User: A methionine, the first of three in a row, marks a helical site on my target, the PTS system mannose-specific EIIAB component from Eubacteriales.

Target: MVGLLITGHGHFATGLGSSLKLITGNTENIAYVDFEADHSTDTLTENLNKAFDGLKGCDGVLVLSDLAGGSPFKCAVECKFAREDQAIEVIAGSNLPMLIEGSMMMGAFDSPLDMAESLIPTGKDYIIRFELAAHEDDTEEDGI

Starting 84-residue minibinder: GEEEKMARVRDLLAKFAAYKKKFEETIRIKREGFERFLKDMKGKLTKKQVERIKAVMKEVIAARTQKYERVRAHVQRKLKKILQ

Co-folded model of the target and the binder:
Amino acid sequence: MVGLLITGHGHFATGLGSSLKLITGNTENIAYVDFEADHSTDTLTENLNKAFDGLKGCDGVLVLSDLAGGSPFKCAVECKFAREDQAIEVIAGSNLPMLIEGSMMMGAFDSPLDMAESLIPTGKDYIIRFELAAHEDDTEEDGI
Amino acid sequence: GEEEKMARVRDLLAKFAAYKKKFEETIRIKREGFERFLKDMKGKLTKKQVERIKAVMKEVIAARTQKYERVRAHVQRKLKKILQ
């Protein structure tokens, strides 16, 4: 079982969590840590460590963060290295499809790295622009 | 020449065979995980929640399958161009 920790700026984490609850009803082994405007990075790290402690019953933890290089991502990576007794992997650029799949797949993995490798393609595949069914344009008619 | 064309074909088919094996393993793992989730949540979910979860599972599998089919179609077009 791999637990999930969602973290990001403002209400990124709890905002995604509200959508997850609506769609799946699943809240077990999932923690949310918001980085709000009045939080220091010390507060963020304290909240992350409390969340990691709450997930110690899992074989590992996959962190879904918002922005690469942002404080939630950096602090989560620092927690990973300080917590040698916990298998932790950290993703940035997380979206709702990644969280939904992750929440349903927690029991399918013992390794947070293996879960990350499953979720990253899902997140990328769900980023689409609306378009009508495209045919090659008129330049294709000349046969190449 | 013909030897170069056949070397390119063999290389492309080997790469696609590896990609196909990864795709099939991905689908198997996702299906097993989804089925395990539903089994573990038995009696904890409403009928509506079960139906939503099944719809999401179907969409996740379909998205990966659609990507696989696009890669397969791309490989088929590339083979046709090499063999011309």

How are mutations in this binder judged?

Model: Every structure and outcome here is computed, with none measured in an assay. Each variant is compared with the best design so far, called the reference.

User: By your best estimate, does L45Q strengthen, weaken or preserve binding?

Model: It strengthens it greatly, by this prediction. The starting design cannot be placed on the target with confidence, whereas Q45, in a binder loop, hydrogen-bonds to the backbone of target T24. Leucine's side chain cannot do that, so the amide plausibly helps fix the binder's position. L45Q becomes the reference.

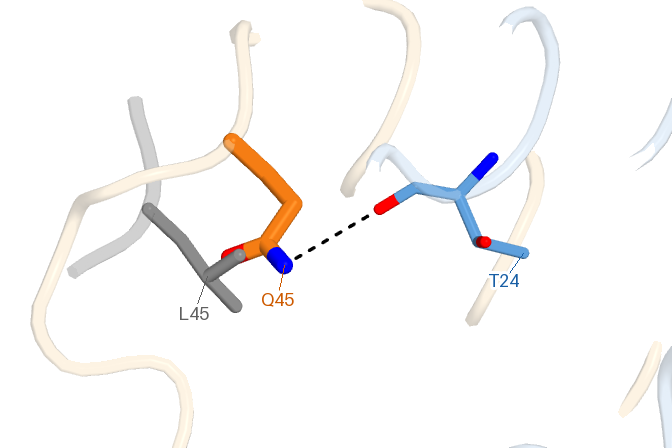
L45Q beside target T24, with the old side chain gray, the new one orange and target residues blue. Each close-up shows one of several predicted models, with close polar atoms joined by dashes; a bond that most other predictions lack is treated as absent in the text.

User: What is the expected affinity change for the F37W variant?

Model: A predicted decrease. In binder helix 1, F37 rests against target M104. Tryptophan keeps that contact and reaches target N26, but binder F34 loses target E101 and M105, and binder V56 loses M104. The larger ring may disturb nearby packing.

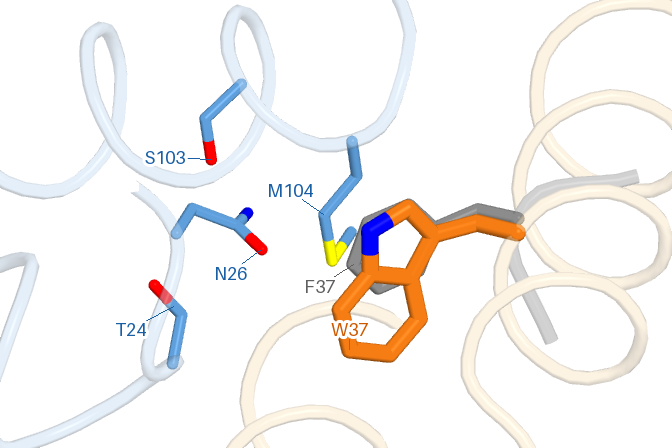
F37W with target T24, N26, S103 and M104.

User: Is binding better after K30R+F37M, or not?

Model: No, it's predicted to be worse. Arginine in helix 1 keeps lysine's salt bridge to target E101 and hydrogen bonds to S118, adding target M105 and T122. Binder M37 touches target N26 as well as M104. However, the binder shifts, losing the Q45 hydrogen bond and some F34 packing. Neither mutation can be blamed alone.

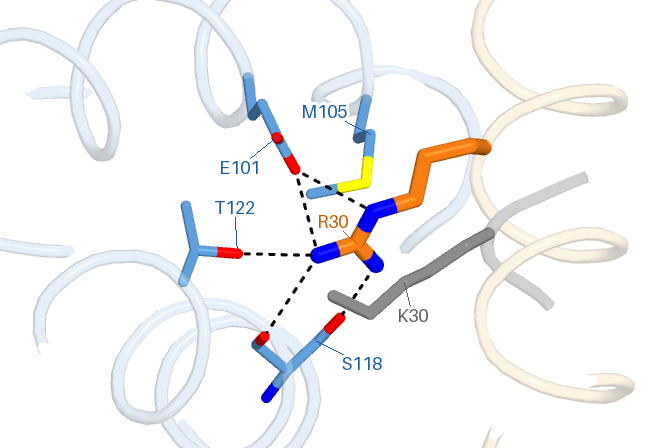
K30R with target E101, M105, S118 and T122.

User: What happens to affinity when K22L+R64N is introduced?

Model: Predicted affinity falls sharply. Position 22, in helix 1, makes no lasting target contact either way. In helix 2, R64 lies against target P121 and forms a salt bridge with D125, and the shorter, neutral asparagine loses both. Binder K67 picks up D125, but binder K30 and Q45 lose hydrogen bonds. The contacts point toward R64N, though this variant doesn't isolate it.

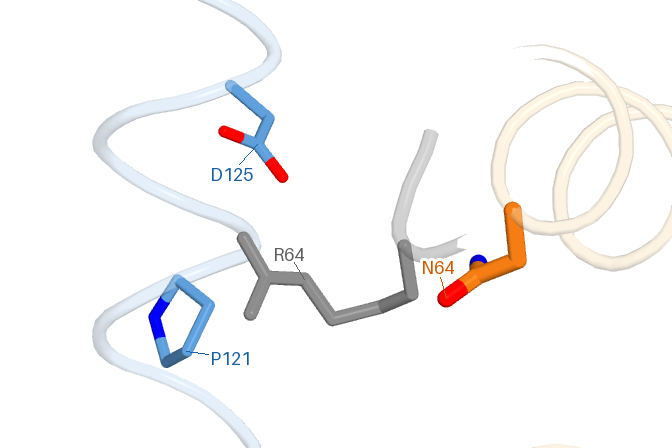
R64N with target P121 and D125.

User: Does the I53S variant outperform the reference at binding?

Model: Yes, it's predicted to. In helix 2, I53 sits against target T24 and M104, which serine only grazes. Meanwhile binder F37 and M41 gain target N26, and binder Y19 gains target E141, although F34 loses some packing. A smaller side chain may let the rest of the binder settle better. I53S joins L45Q in the reference.

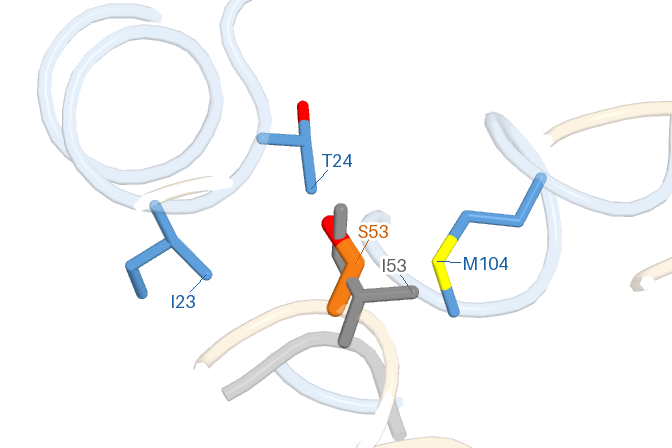
I53S with target I23, T24 and M104.

User: Q45I+R64G: keep or toss, binding-wise?

Model: Toss; modelled binding worsens. Isoleucine in the loop touches target G25 but cannot supply glutamine's hydrogen bond to target T24. Glycine gives up arginine's contact with target P121 and salt bridge to D125, and may also loosen helix 2. Either mutation could contribute.

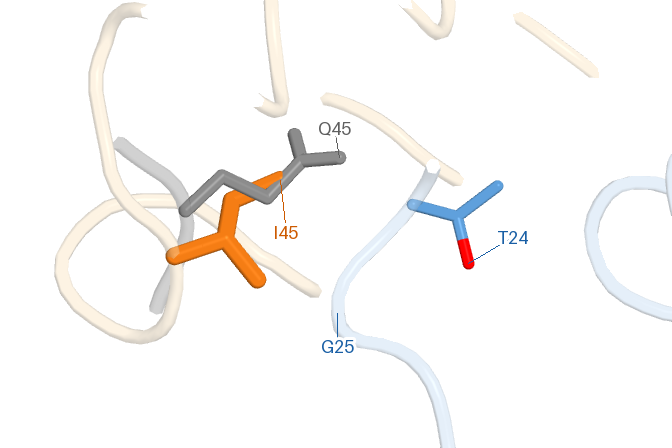
Q45I with target T24 and G25.

User: Would you estimate that R64N alone strengthens, weakens or preserves binding?

Model: It weakens it, by this prediction. Asparagine again loses target P121 and D125, and binder K67 again pairs with D125, apparently without making up the loss. This suggests that arginine's reach and charge matter here. The drop is smaller than with K22L+R64N, but the reference has changed, so K22L need not explain the difference.

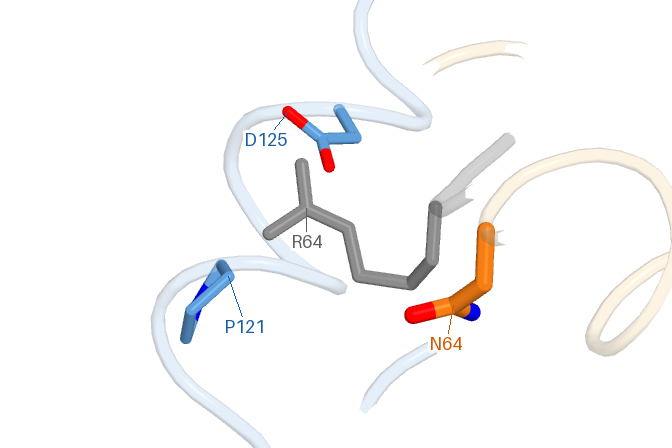
R64N beside target P121 and D125.

User: What affinity change is expected for K15D?

Model: None to speak of is predicted. In helix 1, K15 only brushes target G143 and I144, and aspartate only brushes I144. Some contacts change elsewhere, but this peripheral position seems to tolerate charge reversal. The reference keeps K15.

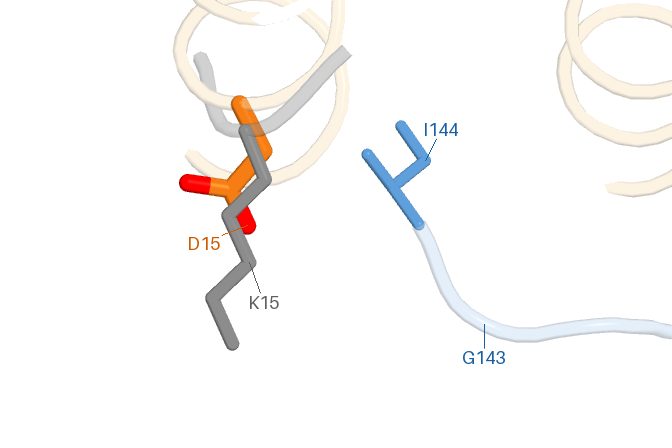
K15D with target G143 and I144.

User: Is binding better after R70K, or not?

Model: Not better; it's computed to be about the same. R70, in helix 2, skims target loop residues D137 and T139. Lysine keeps the charge and skims D137, so little is at stake. R70 stays.

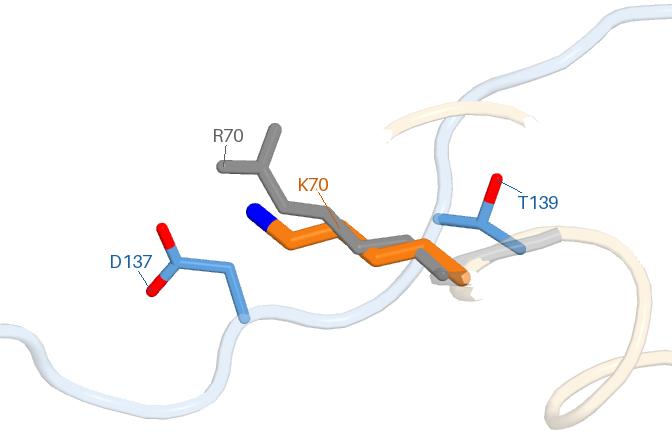
R70K with target D137 and T139.

User: What happens to affinity with V60I+A63L?

Model: Predicted affinity rises. In helix 2, V60 touches target Y126, while isoleucine also reaches target E101 and T122. One turn along, leucine keeps alanine's contact with target D125 and adds Y126. Binder R52 gains a hydrogen bond to the backbone of target L22, though binder V56 loses contacts. The larger aliphatic side chains probably cover the tyrosine's surroundings more fully, but their contributions can't be separated. Both enter the reference.

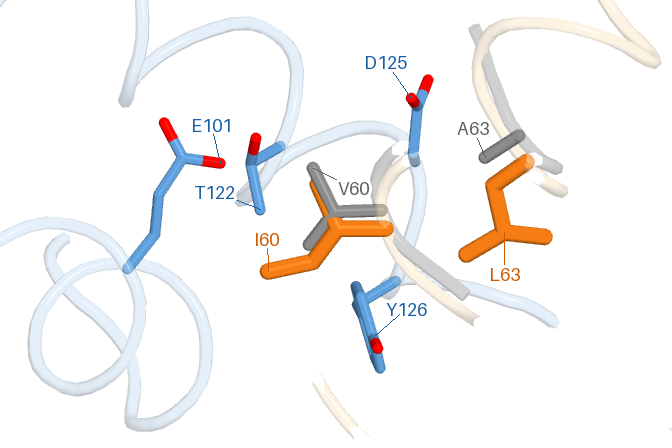
V60I+A63L with target E101, T122, D125 and Y126.

User: Does E59Q outperform this reference at binding?

Model: No, they're predicted to perform alike. Both side chains lean from helix 2 onto target Y126, and glutamine adds a hydrogen bond to it. That bond may merely replace one with water. E59 stays.

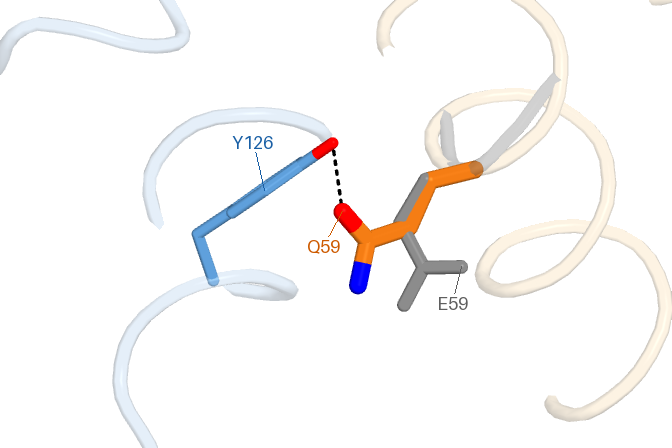
E59Q with target Y126.

User: V71L: keep or toss?

Model: Either; predicted binding is essentially unaffected. V71, in helix 2, meets I144 at the target's C-terminus. Leucine retains that hydrophobic contact and also reaches target E141, to no evident benefit. The reference keeps valine.

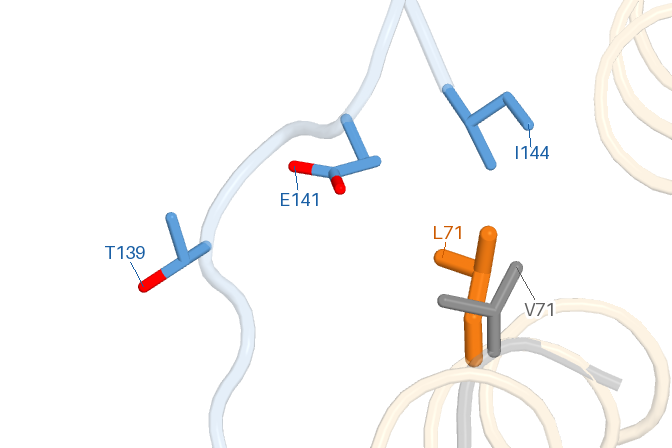
V71L with target T139, E141 and I144.

User: What's your best estimate for V56F: is binding strengthened, weakened or preserved?

Model: Weakened, according to the prediction. V56, in helix 2, contacts target I100. Phenylalanine adds target P97, E101, M104 and Y126, while binder L63 loses target D125. The contacts alone don't explain the decline, though the ring may be too bulky for the helix to sit well.

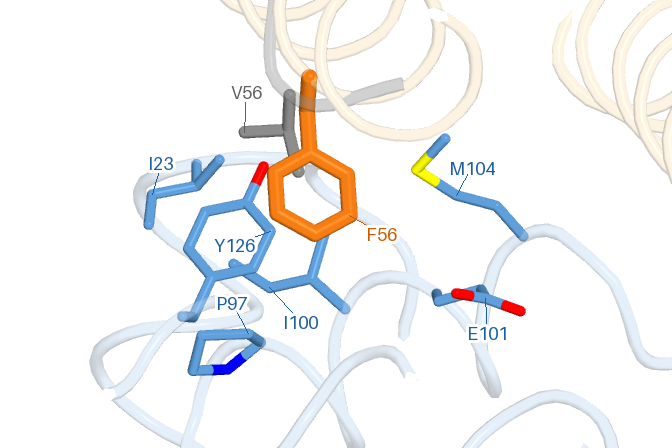
V56F with target I23, P97, I100, E101, M104 and Y126.

User: What is the expected affinity change for K67R?

Model: Hardly any is expected. From helix 2, K67 forms a salt bridge with target E141. Arginine pairs with target D142 instead and hydrogen-bonds to the D138 backbone, while binder V71 loses target I144. It looks like an even trade along the target's acidic tail, and K67 stays.

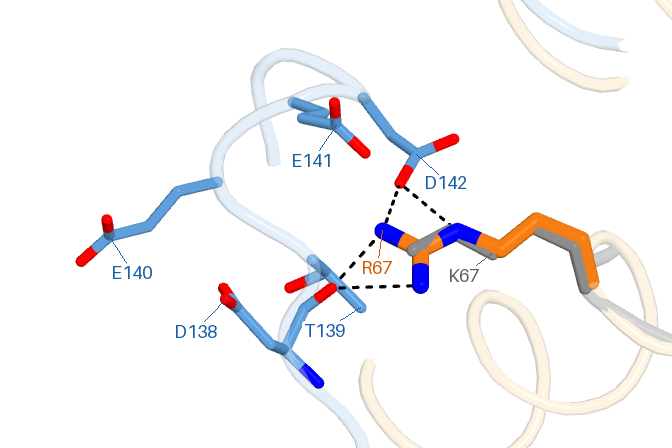
K67R with target D138, E141 and D142.

User: Is binding better after R70M, or not?

Model: Not better; it's predicted to be unchanged. Like arginine, methionine makes only glancing contact with the target's tail, so the positive charge here appears dispensable. The reference is unaltered.

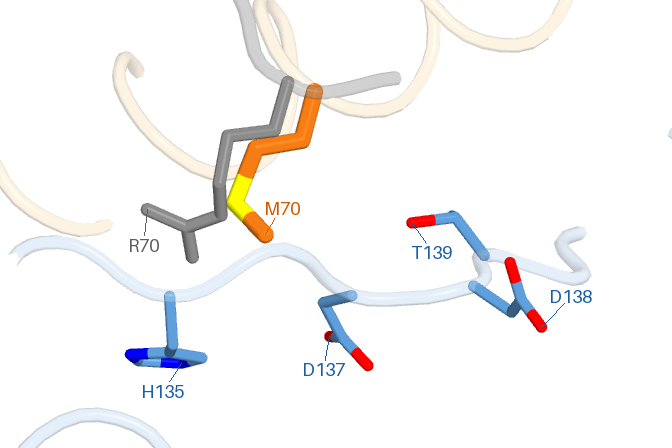
R70M with target H135, D137, D138 and T139.

User: What happens to affinity when V71P is introduced?

Model: Predicted affinity falls steeply. Valine rests on target I144, but with proline the binder has no reliable placement at all. Proline lacks the backbone NH that a helix needs. Since leucine is tolerated here, disruption of helix 2 is the likely cause.

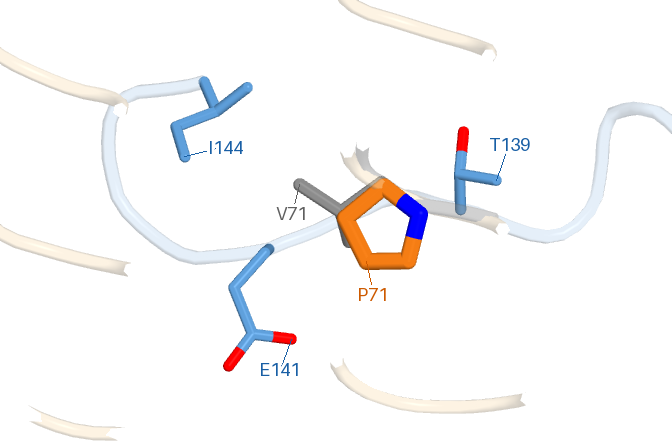
V71P laid onto the reference's pose, with target T139, E141 and I144.

User: K67W: keep or toss, binding-wise?

Model: Either; computed binding holds about steady. Tryptophan gives up the salt bridge to target E141 and finds no stable partner on the target. Together with K67R, this suggests that the bridge contributes little. K67 remains.

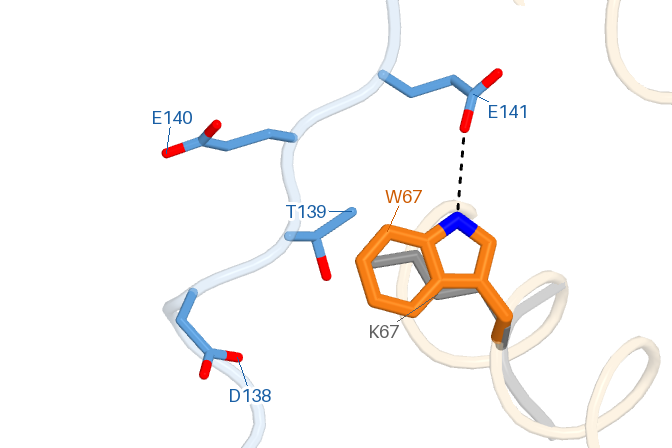
K67W with target D138, T139, E140 and E141.

User: Which design comes out best overall?

Model: The one carrying L45Q+I53S+V60I+A63L. It is predicted to bind far better than the start, with a confidently modelled interface.

Its sequence: GEEEKMARVRDLLAKFAAYKKKFEETIRIKREGFERFLKDMKGKQTKKQVERSKAVMKEIIALRTQKYERVRAHVQRKLKKILQ

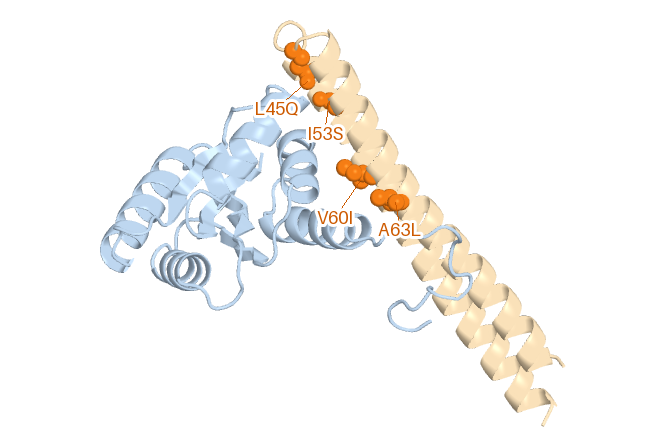
The whole final complex, with the target pale blue, the binder pale orange and the side chains of L45Q+I53S+V60I+A63L as orange spheres.

User: So what does this target want from a binder?

Model: The predictions favor a hydrophobic center bordered by polar anchors. Binder F34, F37 and M57 cover target M104, the first of the three methionines, while the aliphatic pair I60 and L63 packs against target Y126. Around them, the favored choices are glutamine at binder position 45, bonding to the backbone of target T24, and arginine at 64, pairing with target D125. Binder K30 also pairs with target E101, though no variant tests it alone.

More contact is not always favored: serine beats isoleucine at binder position 53, valine beats phenylalanine at 56, and phenylalanine beats tryptophan at 37. Binder positions 15, 67 and 70, facing the target's acidic tail, tolerate the substitutions tried. The predictions argue against oversized rings in the center, shortening binder R64, and putting proline into helix 2 at position 71.